Mutating a minibinder against a DUF4440 domain protein

The target is a DUF4440 domain-containing protein from Rhodobacterales.

Target sequence: MKQVLASLLMLSLPQLSFAQGHTMTPDQQAALDLISGMTAAFQTGDIDTVMNSYENKAAVAFEPGAPTTTTEEQIALFTAWSASKPSFSYPNGHEVITVGDLSLHIAPWVMQAKTPDGELVEQSGLSVAVLRRQQDGSWRMVIDNPHGGRLLAE

Starting binder sequence: MSREERAYRAILRFLERQVRRYGRTPEGRRRLRRLFLLMKPGVEDYLGPYNPKLVADFERALREVLR

Modelled complex:
Amino acid sequence: MKQVLASLLMLSLPQLSFAQGHTMTPDQQAALDLISGMTAAFQTGDIDTVMNSYENKAAVAFEPGAPTTTTEEQIALFTAWSASKPSFSYPNGHEVITVGDLSLHIAPWVMQAKTPDGELVEQSGLSVAVLRRQQDGSWRMVIDNPHGGRLLAE
Amino acid sequence: MSREERAYRAILRFLERQVRRYGRTPEGRRRLRRLFLLMKPGVEDYLGPYNPKLVADFERALREVLR
């Protein structure tokens, strides 16, 4: 049952990427896989994997316009928030632009989670993330801003 | 200051900023209620075994938001 749901989600991702023009290059796919893996880890409370998705001193914007580079604050906030088991989706797909050792990931997101009393909460935003290729060839985030659309509402 | 207390203070500072940002309108207060409730299990699990006073402070802050 869960494997069937995961398979359906994976099929949706390639379709959305194709709808943005062409198939992704290996570098674009690797950057997207880093984002997807971090998202999956956060949804299951695997904070070690979440933190390994970032460079040390990466800037993470838990609130609009005020990113933090403090690892202890990032761990605390990811830990506290992940307990609600948020579910993220990207109904309009992902755009990844790669040049050299840098990638830019842009994706509108929708998040759903339930409060302890059973209320469904839905939020949305625009993810704008910068990733850098590491010496071992893997990718990590340097900037993670899920509030990329904040100035559009002004 | 212990690692856990530093983590709690980081969470508290974040929440206090959210209250300042959203606390002046009924819609903003509904947003705050949902935010506090979403973070409540994590605050309890992260801090409860270590510092139940800080968990109680968090619950008091949530009740103020719900007023």

All structures here are predicted, and every outcome is computed from their interfaces rather than measured.

Trial 1. The starting binder is the first template, and Phe14 in its first helix rests against target Phe62 and Leu77. What does Phe14Leu do?

Prediction: The mutant scores below the template, which is kept. Leu14 reaches target Leu77 but not Phe62, and binder Arg17 loses its salt bridge to target Glu73. The smaller side chain probably cannot span this hydrophobic patch as the ring does.

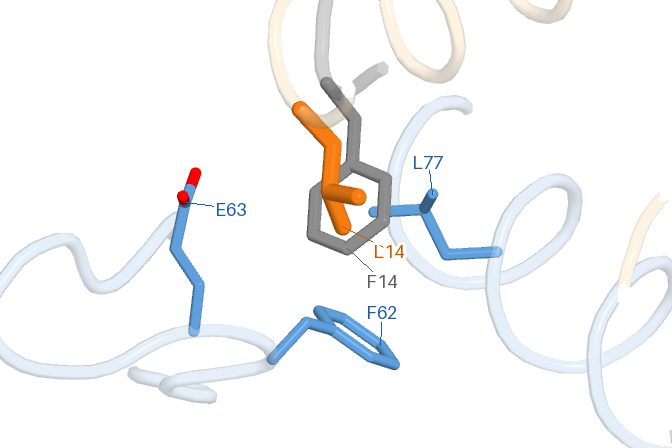
Phe14Leu beside target Phe62, Glu63 and Leu77, with the old side chain gray, the new one orange and target residues blue. Only one of the repeated predictions is pictured each time, with dashes for its possible hydrogen bonds; some don't hold up in repeat predictions, and the text doesn't count them.

Trial 2. In the binder's second helix, Leu37 touches target Thr115, Leu38 meets target Ser84, Ala113, Thr115 and Val121, and Val43 has no steady partner. How does Phe14Gln/Leu37Tyr/Leu38Glu/Val43Tyr fare?

Prediction: It is far inferior by the score and is dropped. The model cannot place it reliably on the target. Polar groups at the hydrophobic contact positions 14 and 38 are plausible causes, though neither is isolated.

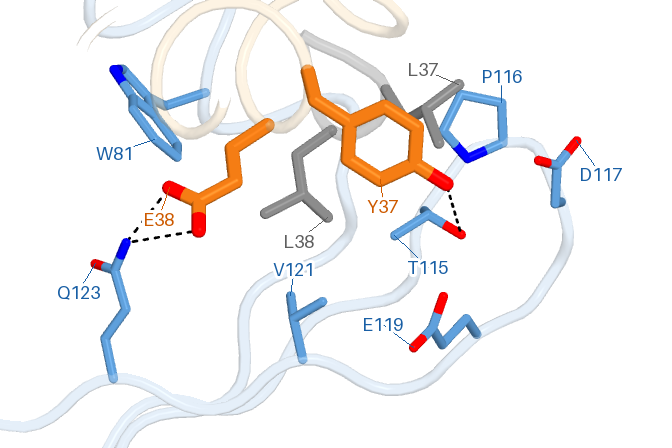
Leu38Glu and Leu37Tyr near target Trp81, Thr115, Pro116 and Val121.

Trial 3. Neither Arg24, in a binder loop, nor Leu35, in the second helix, touches the target consistently. What follows from Arg24Ser/Leu35Ile?

Prediction: Predicted affinity increases, and this becomes the template. Ile35 meets target Trp81, while Ser24 stays off the interface. Binder Phe14, Lys40 and Pro41 gain target Glu63, Pro116 and Ala83, respectively. Isoleucine's branching may fit the tryptophan better, but the serine could also contribute.

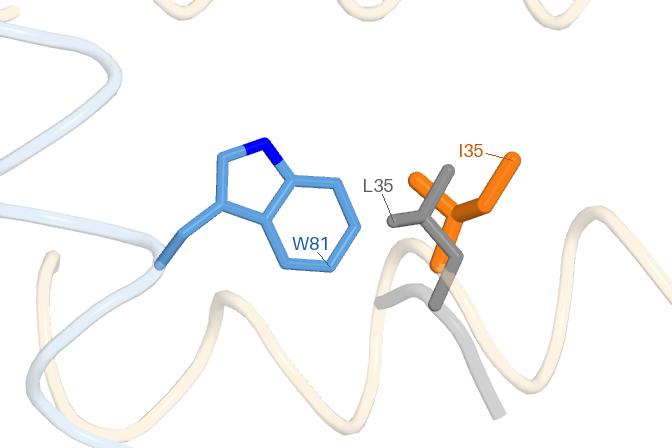
Leu35Ile next to target Trp81.

Trial 4. Arg3, near the start of the binder's first helix, has no lasting target contact. Does Arg3Lys matter?

Prediction: The score is essentially unchanged, and the template stays. Lys3 also finds no partner, so exchanging positive side chains here probably leaves the interface undisturbed.

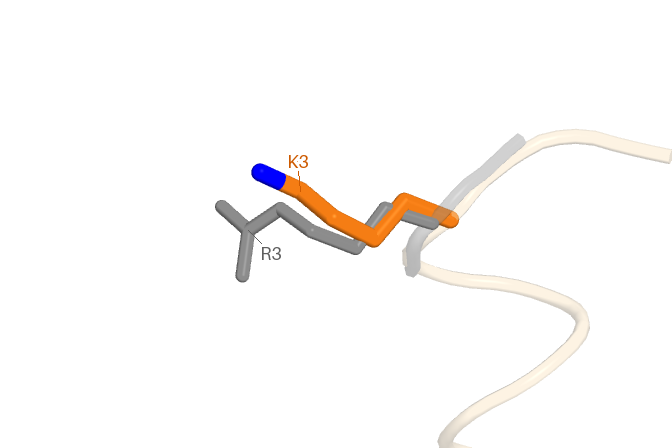
Arg3Lys, with no target residue close enough to be drawn.

Trial 5. Along the second helix, Arg34 touches target Val121, Ile35 target Trp81, and Pro41 target Ala83 and Pro116. Leu38 now includes Trp81 among its target partners. What comes of Arg34Lys/Ile35Phe/Leu38Phe/Pro41Met?

Prediction: The set is computed to be strongly unfavorable and is discarded. Lys34 and Phe35 keep the old partners, but Phe38 loses target Thr115, and Met41 trades target Ala83 for Ser84. Binder Phe14 loses target Trp81, and binder Arg21 sits near the like-charged target Arg150. The added bulk may shift the binder, though no single mutation can be blamed.

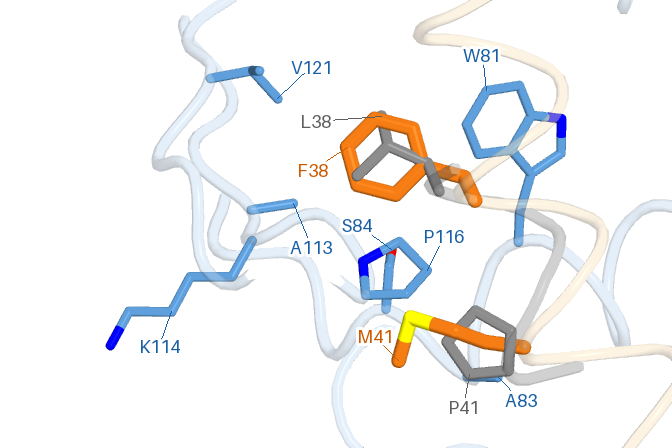
Leu38Phe and Pro41Met among target Trp81, Ala83, Ser84, Ala113, Pro116 and Val121.

Trial 6. Binder Arg33, in the second helix, forms salt bridges with target Asp117 and Glu119. What is the effect of Arg33Phe?

Prediction: Predicted affinity decreases sharply, so Arg33 stays. Phe33 holds no target contact, binder Arg21 loses its bridge to target Glu63, and binder Leu38 leaves target Thr115. An uncharged ring cannot pair with carboxylates, which suggests that these salt bridges anchor the helix.

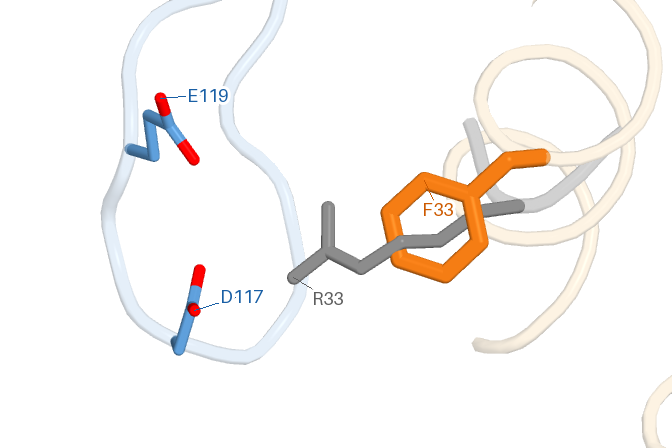
Arg33Phe opposite target Asp117 and Glu119.

Trial 7. Ala10 in the first helix lies against target Glu73, and Leu37 in the second against target Thr115 and Pro116. How does Ala10Arg/Leu37Met compare?

Prediction: It scores level with the template and is not adopted. Arg10 adds target Glu72 and Met37 adds target Asp117, but binder Arg6 loses its contact and salt bridge with Glu72. The arginines may compete for that glutamate, offsetting any gain.

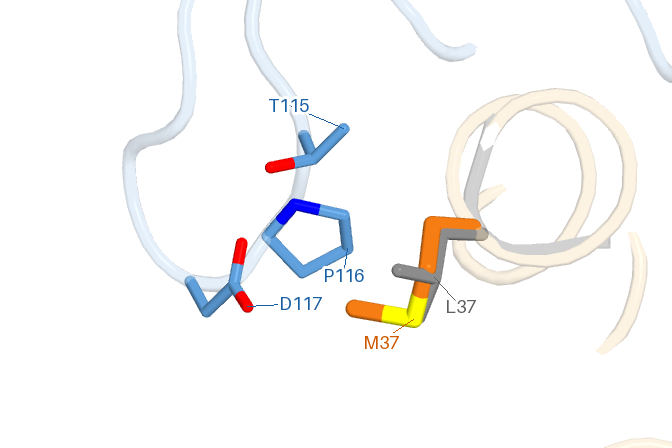
Leu37Met beside target Thr115, Pro116 and Asp117.

Trial 8. In the first helix, Arg17 bridges to target Glu63 and Glu73, while Arg21 bridges to Glu63 and hydrogen-bonds to the backbone of target Pro64. Binder Pro41 touches target Ala83 and Pro116, and binder Gly42 grazes target Ala80 and Ala83. What happens with Arg17Tyr/Arg21Glu/Pro41Tyr/Gly42Leu?

Prediction: The mutant scores far below the template, which stands. No dependable bound arrangement emerges. Binder Glu21 could repel target Glu63, and large residues at 41 and 42 could crowd the target helix, but these effects cannot be separated.

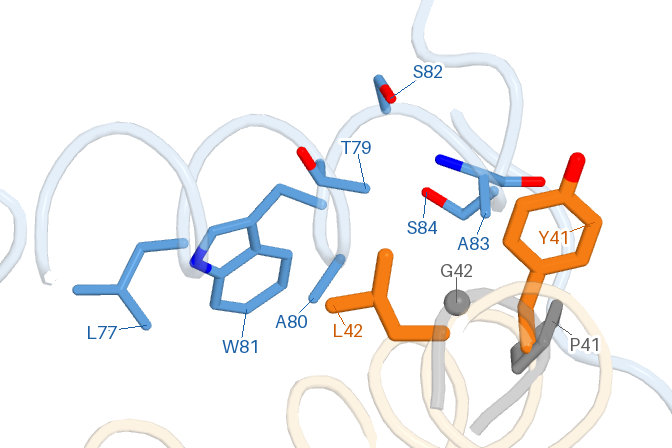
Pro41Tyr and Gly42Leu, laid onto the template's pose, near target Ala80, Trp81, Ala83 and Ser84.

Trial 9. Tyr46, late in the binder's second helix, leans on target Thr79. What does Tyr46Asp change?

Prediction: The mutation is computed to be favorable and joins the template. Asp46 still touches Thr79, which binder Leu47 now reaches too, and binder Ile11 gains target Leu77. The shorter side chain may let neighboring hydrophobic residues settle closer to the target helix.

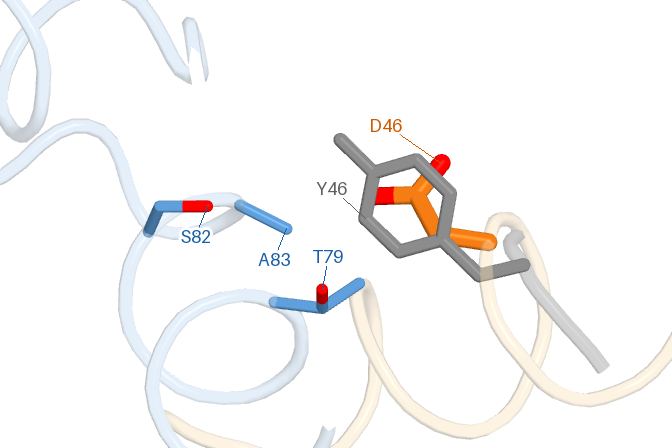
Tyr46Asp near target Thr79, Ser82 and Ala83.

Trial 10. Binder Ala7 brushes target Ala76, while binder Ala10, Leu37 and Asp46 touch target Glu73, Thr115 and Thr79, respectively. Where does Ala7Ser/Ala10Lys/Leu37Gln/Asp46Phe land?

Prediction: It falls far below the template and is set aside. The mutated positions keep their partners, and Lys10 adds target Glu72. However, binder Ile11 shifts from target Leu77 to Ala80, and binder Leu38 loses target Ala113 and Thr115. Restoring a ring at 46 may undo the closer fit, although the other mutations could be responsible.

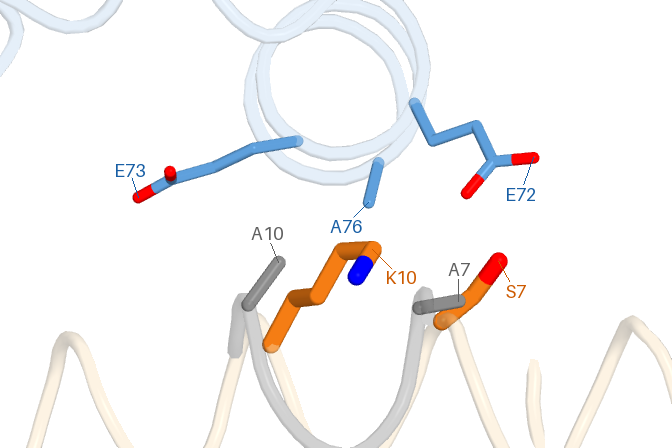
Ala10Lys and Ala7Ser near target Glu72, Glu73 and Ala76.

Trial 11. Leu66, in the binder's third helix, has no steady target partner. What is expected of Leu66Ser?

Prediction: It is inferior by the score, so Leu66 is kept. Ser66 has no partner either. Binder Arg21 loses its bonds to target Glu63 and Pro64, while binder Arg34 and Leu38 gain target Glu119 and Lys114, respectively. These distant changes give no clear explanation, but the leucine may support the binder's own fold.

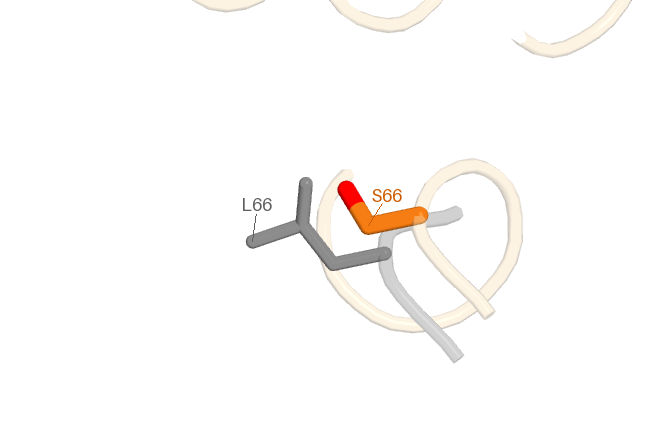
Leu66Ser, with no target residue near enough to show.

Trial 12. Binder Phe14 now contacts target Phe62, Glu63, Leu77 and Trp81, and binder Met39 contacts target Ala80 and Trp81. Binder Ala10 and Arg34 still meet target Glu73 and Val121, respectively. How does Ala10Arg/Phe14Leu/Arg34Ala/Met39Ile perform?

Prediction: Predicted affinity decreases greatly, and the template is retained. The binder's position becomes uncertain. Phe14Leu is unfavorable alone in trial 1, and changing Met39 and Arg34 may further loosen the packing.

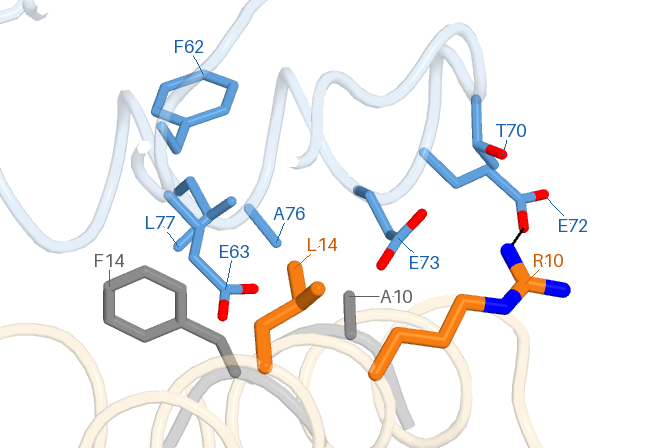
Phe14Leu and Ala10Arg near target Phe62, Glu63, Glu72, Glu73 and Leu77.

Trial 13. Arg6 in the first helix touches target Glu72. The binder's loop residue Tyr50 and third-helix residues Glu59 and Arg60 make no regular target contact. What results from Arg6Tyr/Tyr50Asp/Glu59Asn/Arg60Ala?

Prediction: The mutant scores above the template and replaces it. Tyr6 lies against target Thr70 and Glu72, while the other new residues stay off the interface. Binder Ala10 gains target Leu77, though binder Arg21 loses its bridge to target Glu63. The ring's broader contact may help, but the credit belongs to the whole set.

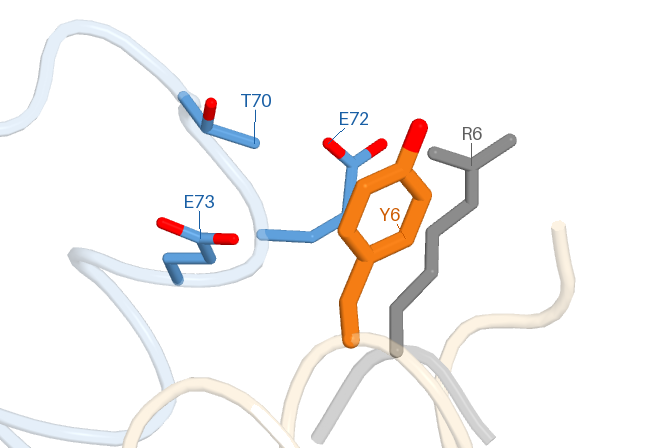
Arg6Tyr beside target Thr70, Glu72 and Glu73.

Trial 14. Arg13 in the first helix bridges to target Glu73. Binder Arg34 touches target Val121, binder Ile35 target Trp81, and binder Leu38 both of these plus target Ser84, Ala113 and Thr115. What does Arg13Tyr/Arg34Leu/Ile35Val/Leu38Ala do?

Prediction: It is computed to be highly unfavorable and is not carried forward. The model finds no trustworthy placement. Smaller residues at 35 and 38 probably leave a gap beside Trp81, and Tyr13 cannot form the salt bridge, but their shares are unknown.

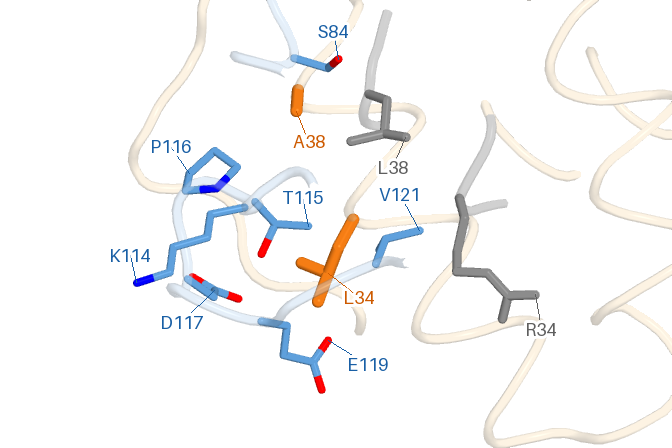
Leu38Ala and Arg34Leu near target Ser84, Thr115, Glu119 and Val121.

Trial 15. Binder Arg17 lies against target Glu63 and forms a salt bridge with it. How does Arg17His compare?

Prediction: Predicted affinity holds about steady, and the template keeps Arg17. His17 stays against Glu63 and hydrogen-bonds to it, which suggests that a hydrogen bond can substitute for the salt bridge here.

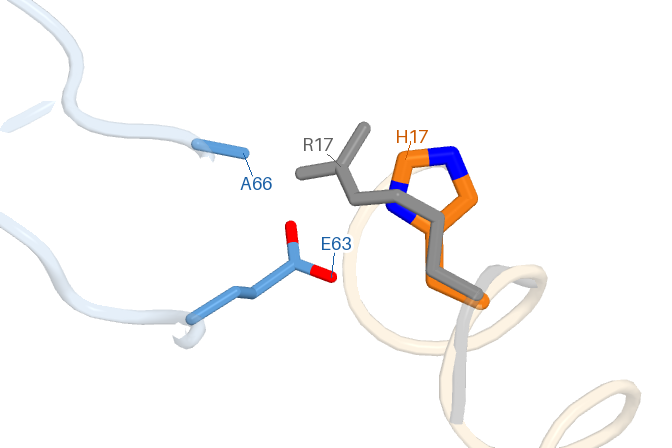
Arg17His near target Glu63 and Ala66.

Trial 16. Leu47, in the binder's second helix, touches target Thr79. What follows from Leu47Trp?

Prediction: The mutant is far inferior by the score, and Leu47 remains. Its bound position cannot be modelled with confidence. The large indole probably lacks room against the target helix.

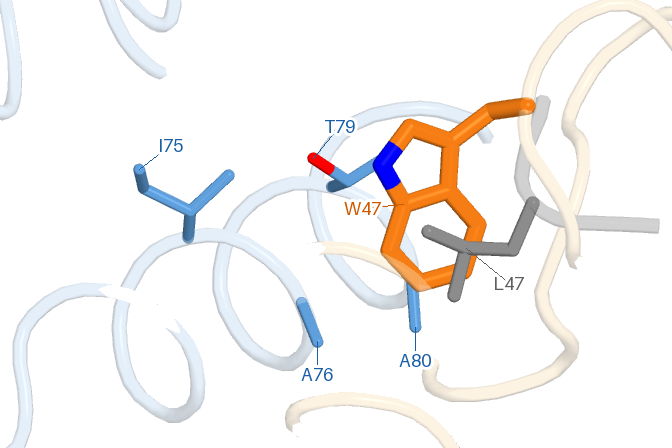
Leu47Trp, laid onto the template's pose, near target Ile75, Ala76, Thr79 and Ala80.

The best design is the template from trial 13, carrying Arg6Tyr/Arg24Ser/Leu35Ile/Tyr46Asp/Tyr50Asp/Glu59Asn/Arg60Ala. It scores far above the start, and its interface is predicted with confidence.

Final binder sequence: MSREEYAYRAILRFLERQVRRYGSTPEGRRRLRRIFLLMKPGVEDDLGPDNPKLVADFNAALREVLR

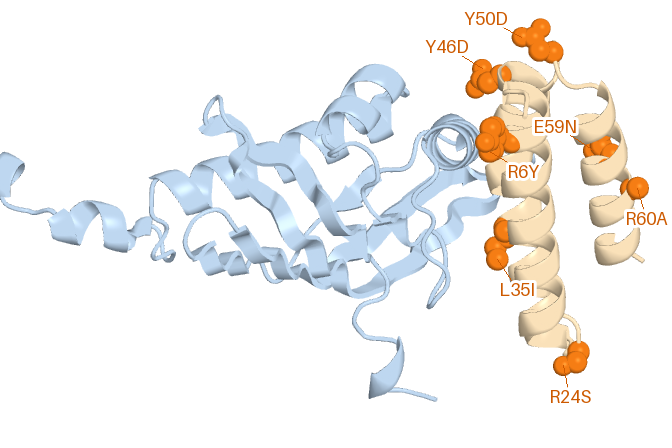
The final complex, with the target pale blue, the binder pale orange and side chains that differ from the start as orange spheres.

For this target, the predictions favor a closely fitted hydrophobic center. Binder Phe14 spans target Phe62, Leu77 and Trp81, and its aromatic ring is preferred to leucine. Binder Ile11 covers target Ala76 and Leu77, while binder Ile35, Leu38 and Met39 gather around target Trp81, with Leu38 extending to target Ala113, Thr115 and Val121. Medium-sized nonpolar side chains appear to suit these positions, although the evidence at 35, 38 and 39 comes from combined mutations.

Around that center, the predictions favor partners for the target's acidic residues. The clearest case is binder Arg33, facing target Asp117 and Glu119. Binder Arg13 pairs with target Glu73, and target Glu63 takes a hydrogen bond from binder Gln18 and accepts either arginine or histidine at binder position 17. Beside target Thr79, the short Asp46 and the moderate Leu47 are preferred, and binder Tyr6 against target Thr70 and Glu72 belongs to a favorable set.

The predictions weigh against removing the charge at binder position 33, shrinking Phe14, placing large rings at 46 or 47, and changing several central contacts at once. They also favor keeping Leu66, even though it makes no steady contact with the target.